Side-chain changes in an antibody Fv modelled against 30S ribosomal protein S23

The starting design was an antibody Fv that lay across a largely helical face of 30S ribosomal protein S23 from the Bacteroidota/Chlorobiota group. All structures and outcomes described here were predicted by computation and assessed at the interface, and none was measured.

Target sequence: MFILKQKIGAFSKDYSLKDQIRRAAVSVLLNISEGFCRKTHKEFKQFLFFAHGSLGEIQSALYVALDQEYISQKIFKEIYEKCEEDSKKISGLIKSL

Starting design: VH: QVQLVQSGAEVKKPGSSVKVSCKASGGSISKEPVSWVRQAPGQGLEWMGWIVPEYDVTNYAQKFQGRVIITADESSNTAYMELNSLKSEDTAVYYCAKEPERGGPFYYGSLSLDFAIWGQGTMVTVSS VL: DIVLTQTPLSLPVSLGDQASISCRSSQSVVNVYGETLLHWYLQKPGQSPKLLIYKVSNRFSGVPDRFSGSGSGTDFTLKISRVEAEDLGVYFCSQVGQRYIVTFGAGTKLELK

The predicted pose of the binder on its target:
């Protein structure tokens, strides 16, 4: 969420793309939270997998933002790599369950 | 392009189980869902569930909870659907299906479940 | 589960007619990304289903432009501007709900008068 707030602010005129990134970031948090509320590892894995997909949506939207020159290569790389790191942590947790 | 080839037709007795295979070629099934959809003679399509093989994450339609088991073997690039406690109304063609191949550097886990790739179907007949 | 109601269940046509098929969902099918995961398929006799339209209005690769999809909220439509013989068969809509659960409409048979 912090990363999203910093970078979406640089997009102030493209509300569609900014909204897509915000929705995907919120979805990551909601799916993780929903997973923790579930009683079984199977349900937890499902919600973690959904969160993993939402991180992929952020990464896709970042390519569009880079292509449109809304963000610098530096900002793109910074956010993209954080998404990759979180994606790997989620994948590892899924596989451990 | 990914192609899906299913196991052959089966005739089963009520109360038994069936396991249908779906072997993929031209691409890996590991990172994307493989879905199972059935169609009784003269009837519509009925989604049963999917698996994401790499993570062993499954999702089943409520109607089939407790009777269906969807599995995958990544080494053989094959998904399986097992349906237990068969009844005559389980007589149907069973399909495996996948989303279109999205490939390339922009592919990121979003599920649309728009089934562009279908197996040829496996007829399962349940009769005494 | 979200119910999709297709109308009509049977649609007799003459070749060259315009055809319109309705799919109505019991609740909204918009996902968290703001996309509507409503898809259309054609199944010809003896064949596996084939994807025609994905996400309401996008024609899949190789699908002729006489096919168009539209709709929003709970009401969706597939139109064929000029029916050809190869278009005959059963049309299904599908939706993908929360938690990626899929449901299909019952189908609409497009057949000659």
């Amino acid at each position: 969420m912090f990363i999203l707030k910093q970078k979406i602010g640089a997009f102030s005129k493209d509300y569609s793309l900014k909204d897509q990134i915000r929705r995907a970031a919120v979805s990551v948090l909601l799916n993780i939270s929903e997973g923790f509320c579930r009683k079984t590892h199977k349900e937890f894995k499902q919600f973690l997998f959904f969160a993993h997909g939402s991180l992929g949506e952020i990464q896709s939207a970042l390519y569009v933002a880079l292509d449109q020159e809304y963000i610098s290569q530096k900002i793109f790389k910074e956010i993209y790599e954080k998404c990759e790191e979180d994606s790997k942590k989620i994948s590892g947790l899924i596989k451990s369950l | 392009q990914v192609q899906l080839v299913q196991s052959g037709a089966e005739v089963k007795k009520p109360g038994s189980s069936v396991k249908v295979s779906c072997k993929a070629s031209g691409g890996s099934i590991s990172k994307e869902p493989v879905s199972w959809v059935r169609q009784a003679p003269g009837q519509g399509l009925e989604w049963m569930g999917w698996i994401v093989p790499e993570y062993d994450v499954t999702n089943y339609a409520q109607k089939f909870q407790g009777r269906v088991i969807i599995t995958a073997d990544e080494s053989s690039n094959t998904a399986y659907m097992e349906l237990n406690s068969l009844k005559s109304e389980d007589t149907a063609v069973y399909y495996c299906a996948k989303e279109p191949e999205r490939g390339g550097p922009f592919y990121y886990g979003s599920l649309s479940l728009d089934f562009a790739i279908w197996g040829q179907g496996t007829m399962v007949t349940v009769s005494s | 589960d979200i119910v999709l109601t297709q109308t009509p269940l049977s649609l007799p046509v003459s070749l060259g007619d315009q055809a319109s098929i309705s799919c109505r969902s019991s609740q909204s099918v918009v996902n968290v990304y703001g996309e509507t995961l409503l898809h259309w398929y054609l199944q010809k006799p003896g064949q596996s289903p084939k994807l025609l339209i994905y996400k309401v209005s996008n024609r899949f690769s190789g699908v002729p432009d006489r096919f168009s999809g539209s709709g929003s909220g709970t009401d969706f439509t597939l139109k064929i501007s000029r029916v050809e013989a190869e278009d005959l068969g059963v049309y299904f809509c599908s939706q993908v709900g929360q938690r990626y659960i899929v449901t299909f409409g019952a189908g609409t048979k497009l057949e000659l008068k």

Residues are numbered sequentially along each chain, without an antibody numbering scheme, and binder residues are marked heavy or light. Target F49 was surrounded by heavy V52, Y55, V57 and L111, while target F50 met heavy W50 and light R99 and Y100. Polar contacts bordered these aromatic rings: heavy E54 formed a salt bridge with target K95, and heavy T58, heavy N59 and light R99 hydrogen-bonded to target Q46. Further along, heavy S110 and light Y33 met target E57. Each round altered the incumbent, meaning the best design up to that point, and was compared with it.

Round 1 tested heavy V52Y, for which the computed binding was far weaker. The valine in CDR-H2 had rested against target F49, and with tyrosine the complex could not be modelled reliably. A large ring may not fit among the other side chains gathered around F49. The starting design remained the incumbent.

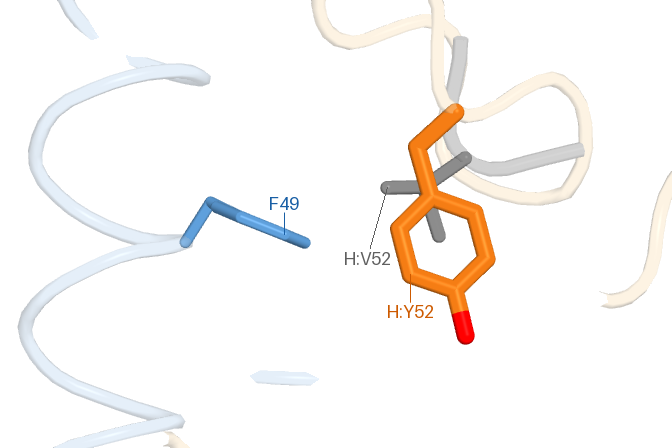
Heavy V52Y beside target F49, with the old side chain in gray, the new one in orange and the target's residues in blue. Only one of the repeated predictions is pictured each time, with dashes for its possible hydrogen bonds; the description keeps to bonds found in a majority of the models.

In round 2, heavy S110N gave a binder predicted to be on par with the incumbent. The serine in CDR-H3 had lain against target E57 and hydrogen-bonded to it, whereas asparagine only grazed that residue. The lost bond carried no evident cost, which suggested that this side chain contributed little. Serine was kept.

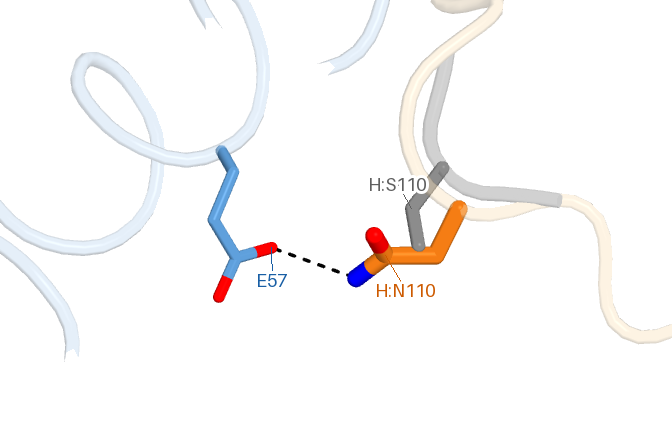
Heavy S110N with target E57.

Round 3, heavy F106V, was a large predicted regression. The phenylalanine in CDR-H3 had made no consistent contact with the target, yet the valine variant had no dependable bound arrangement. Lost contacts could not explain this, although an effect on the shape of the loop was possible. The change was dropped.

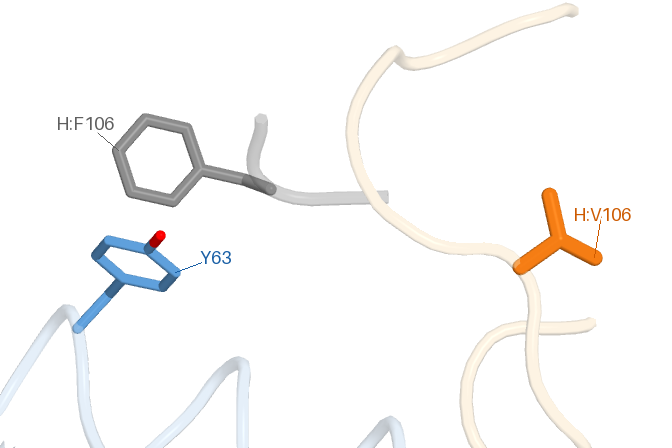
Heavy F106V with target Y63, the variant overlaid on the earlier design's pose.

With light E35Q in round 4, predicted binding strength was higher than the incumbent's. The glutamate in CDR-L1 had no lasting target contact, and the glutamine just brushed target E57. Replacing an acid with a neutral amide of similar size plausibly relieved repulsion from that carboxylate. This variant became the incumbent.

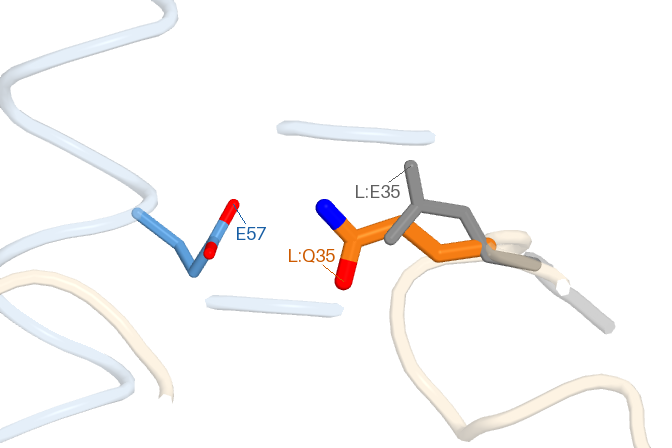
Light E35Q with target E57.

For heavy E54M in round 5, the calculation gave weaker binding. The glutamate had lain along target K95 and formed a salt bridge with it, while the uncharged methionine held no contact. A hydrogen bond from the heavy S110 backbone to target E57 also disappeared. The charge pair appeared to be useful, and glutamate stayed.

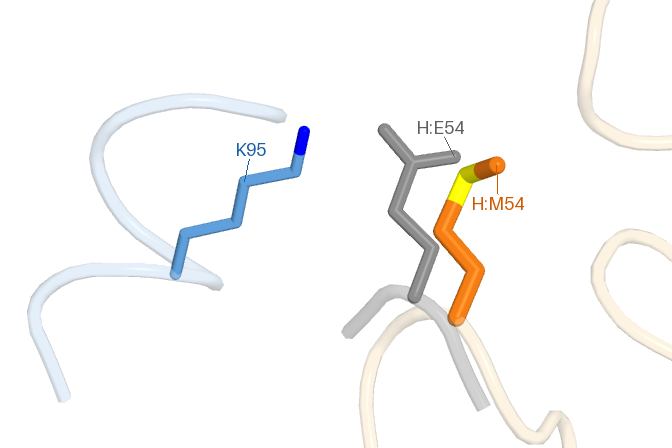
Heavy E54M with target K95.

Round 6 combined heavy D56L + light R99M, and the result was predicted to be a far poorer binder. Heavy D56 had bonded to target K45 through its backbone. Light R99, in CDR-L3, had hydrogen-bonded to target Q46 and lain against target F47 and F50, despite the like charge of target R38 nearby. With both residues made nonpolar, no reliable pose emerged. The loss could not be assigned to either change, and neither was kept.

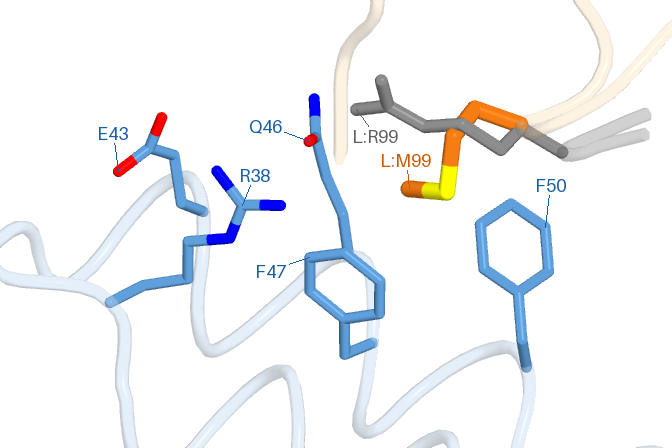
Light R99M with target R38, E43, Q46, F47 and F50.

Heavy F106L, in round 7, marked a large step back in the predictions. In this incumbent the phenylalanine made only glancing contact with target S60, and the leucine variant could not be placed on the target with any certainty. As with valine, the effect far exceeded what the ring's contacts would suggest. Phenylalanine was retained.

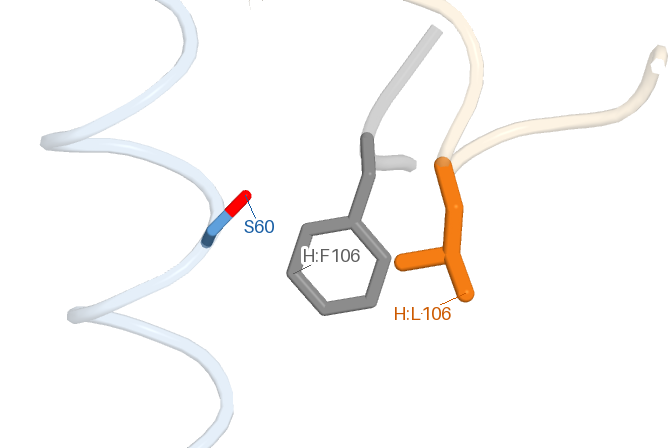
Heavy F106L with target S60.

In round 8, the modelled binding strength of heavy F106Y was about level with the incumbent's. In place of the faint contact with target S60, the tyrosine formed a backbone-mediated hydrogen bond with target Y80. Its near-identical shape may have preserved the loop conformation, but the new bond brought no clear benefit. The incumbent stood.

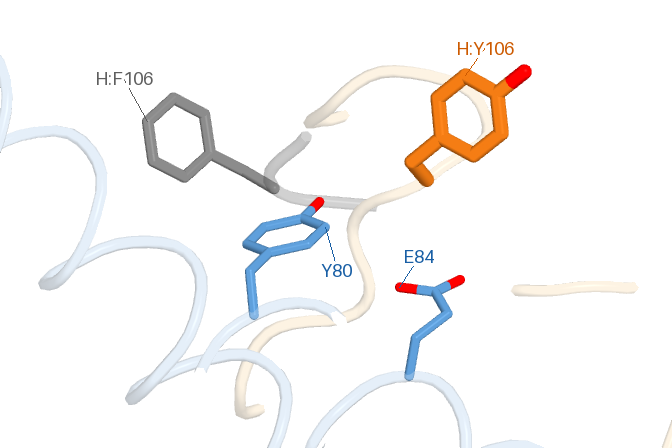
Heavy F106Y with target Y80 and E84, the old binder overlaid on the new pose.

Round 9 introduced heavy S112R, and tighter binding was computed. Neither serine nor arginine at this CDR-H3 position held a contact with the target, but heavy D56 gained a salt bridge with target K45. The benefit therefore seemed indirect, perhaps arising from loop position or overall charge, and the contacts did not settle the cause. The change was carried forward.

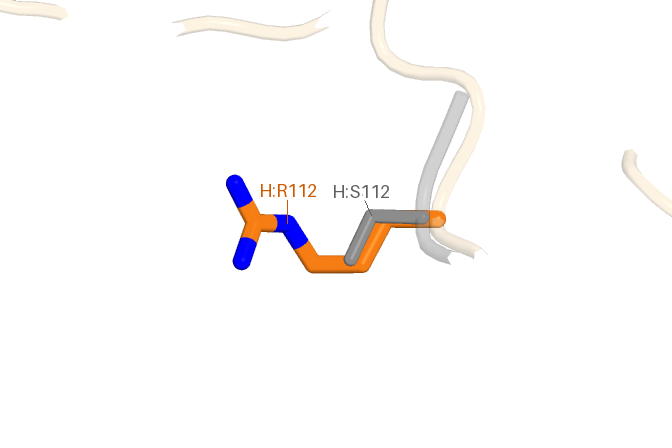
Heavy S112R, with no target residue near enough to be drawn.

Heavy Y108F, in round 10, was expected to bind about as well as the incumbent. The tyrosine in CDR-H3 had skimmed target G56, S60 and E84, and the phenylalanine settled against G56. A glycine leaves an open patch on a helix that either ring could cover, and the hydroxyl seemed to add little in this setting. Tyrosine stayed.

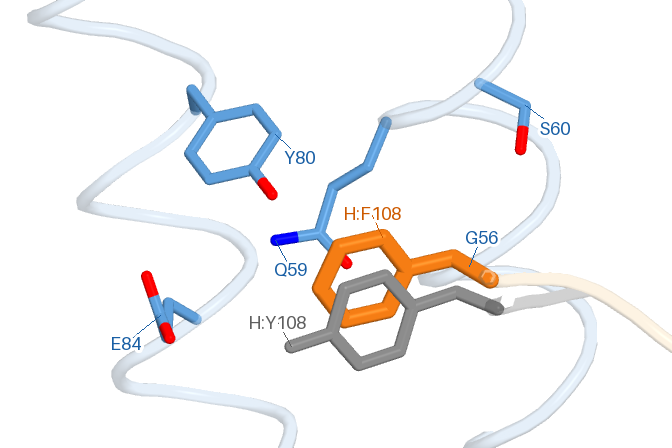
Heavy Y108F with target G56, Q59, S60, Y80 and E84.

Round 11 paired heavy W50L + V52N and produced a steep predicted decline. The tryptophan had covered target F50 and the valine had met target F49, whereas the variant had no trustworthy pose. Shrinking one residue and making the other polar probably weakened the hydrophobic center of the interface, though their separate effects were unknown. Both changes were discarded.

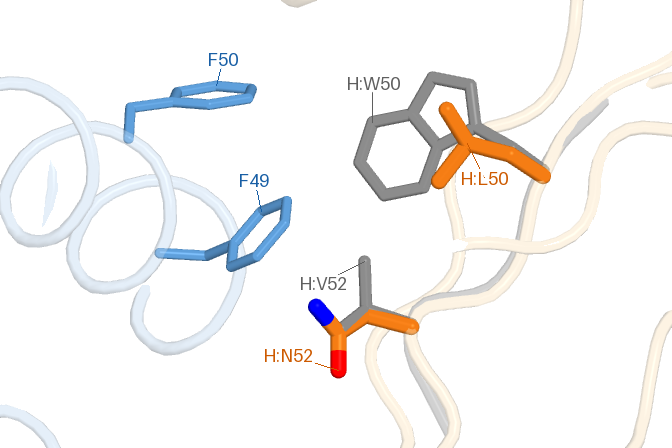
Heavy W50L + V52N with target F49 and F50.

For heavy Y55N in round 12, predicted binding strength fell far below the incumbent's. The tyrosine in CDR-H2 had nestled among target F49, S91, I94 and K95 and hydrogen-bonded to S91. With asparagine, the model found no convincing complex. A short amide presumably could not span this site or replace the ring's nonpolar surface, and the change was rejected.

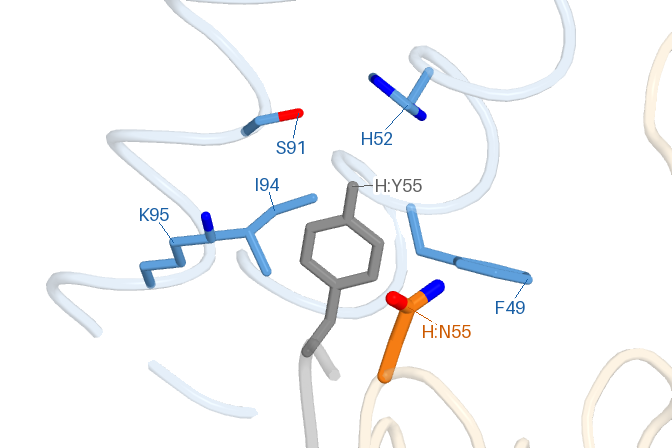
Heavy Y55N with target F49, H52, S91, I94 and K95.

The computation for light Y100F, in round 13, showed far weaker binding. Both rings lay against target F50, so the direct contact did not account for the loss. Elsewhere, heavy F106 lost its packing against target S60, and heavy S110 its packing against target E57. The hydroxyl may have helped to position CDR-H3 from the neighboring chain. Tyrosine was kept.

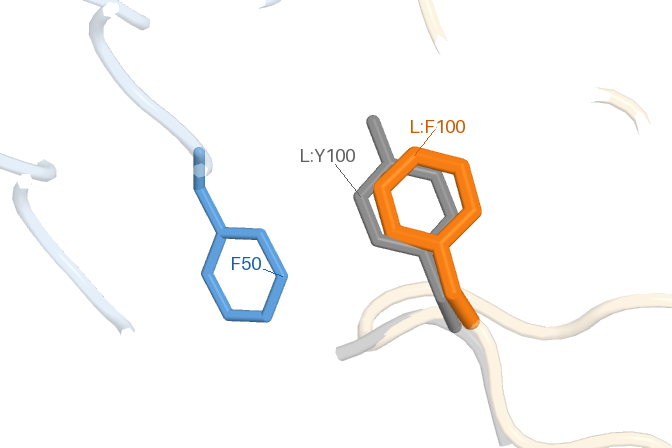
Light Y100F with target F50.

In round 14, light Y33L gave a binder predicted to be better than the incumbent. The tyrosine in CDR-L1 had contacted target A24, S54 and E57, with a hydrogen bond to S54, while the leucine sat against target A24 and S27. Light R99 gained a salt bridge with target E43, although the bridge between heavy D56 and target K45 and the contact of heavy P105 with target Y63 were lost. The smaller side chain may have let the light chain seat more favorably. This variant became the incumbent.

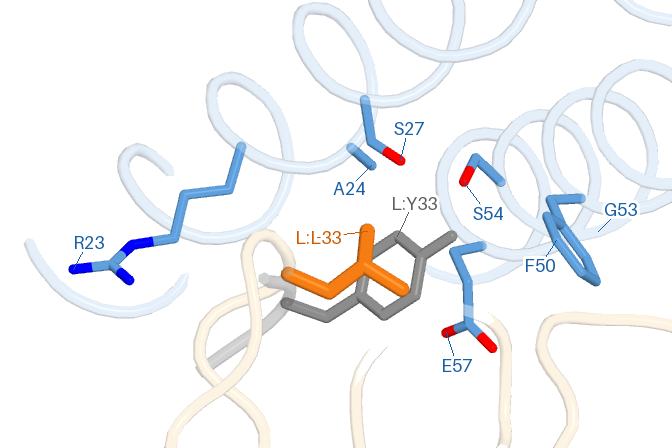
Light Y33L with target R23, A24, S27, F50, G53, S54 and E57.

Round 15, light L33F, was a predicted regression. The phenylalanine gave up the leucine's contact with target S27 and lay against target A24, S54 and E57, as tyrosine had. Heavy D56 recovered its bridge to target K45, but light R99 lost its bridge to target E43, and the backbone hydrogen bond between heavy S110 and target G53 vanished. Since both aromatic residues trailed leucine, the ring itself seemed to be the drawback. Leucine stayed.

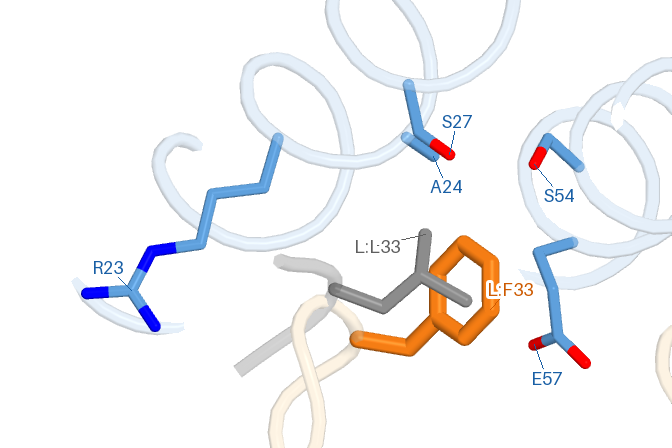
Light L33F with target R23, A24, S27, S54 and E57.

With heavy F106P + light V32L in round 16, modelled binding strength rose above the incumbent's. Heavy F106 had by then rested on target Y63, and the proline fitted against target G56, Q59, S60 and Y63. Heavy Y108 also gained contact with target Q59 and S87. Light position 32 stayed peripheral, with valine grazing target R23 and S27 and leucine grazing R23 and L30. Proline's constrained backbone may have drawn the loop against the helix in a way that valine and leucine at heavy position 106 could not, but neither change was tested alone. Both were carried forward.

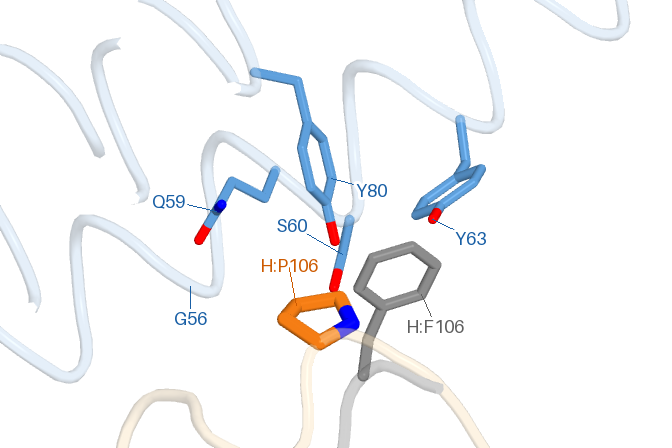
Heavy F106P with target G56, Q59, S60, Y63 and Y80.

The round 16 design was the best overall. It carried heavy F106P + S112R and light V32L + Y33L + E35Q, had a confidently modelled interface, and was predicted to bind far better than the starting design.

Final design: VH: QVQLVQSGAEVKKPGSSVKVSCKASGGSISKEPVSWVRQAPGQGLEWMGWIVPEYDVTNYAQKFQGRVIITADESSNTAYMELNSLKSEDTAVYYCAKEPERGGPPYYGSLRLDFAIWGQGTMVTVSS VL: DIVLTQTPLSLPVSLGDQASISCRSSQSVVNLLGQTLLHWYLQKPGQSPKLLIYKVSNRFSGVPDRFSGSGSGTDFTLKISRVEAEDLGVYFCSQVGQRYIVTFGAGTKLELK

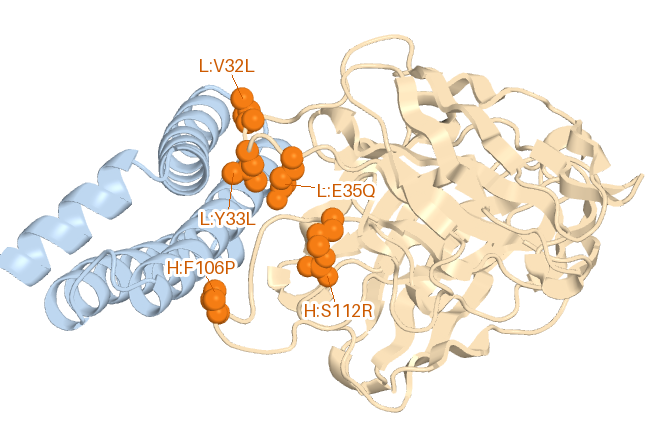
The whole final complex, with the target in pale blue, the binder in pale orange and the side chains that differ from the start as orange spheres.

Taken together, the predictions favored a close hydrophobic fit around target F49 and F50. That meant a compact valine at heavy 52, a tyrosine at heavy 55 reaching target S91, and a tyrosine with its hydroxyl intact at light 100. Heavy W50 and light R99 also covered F50, but were changed only in pairs. At the margins, the models preferred an acid at heavy 54 facing target K95, a neutral amide at light 35 near target E57, and leucine at light 33 against target A24 and S27. In CDR-H3 they favored arginine at heavy 112, for unclear reasons, and proline at heavy 106 when accompanied by light L32. Heavy 108 and 110 tolerated conservative replacements, although heavy Y108 hydrogen-bonded to target Q59 in the final design.

The predictions disfavored tyrosine at heavy 52, a small polar residue at heavy 55, loss of the charge at heavy 54, valine or leucine at heavy 106, phenylalanine at light 100, an acid at light 35 and aromatic rings at light 33.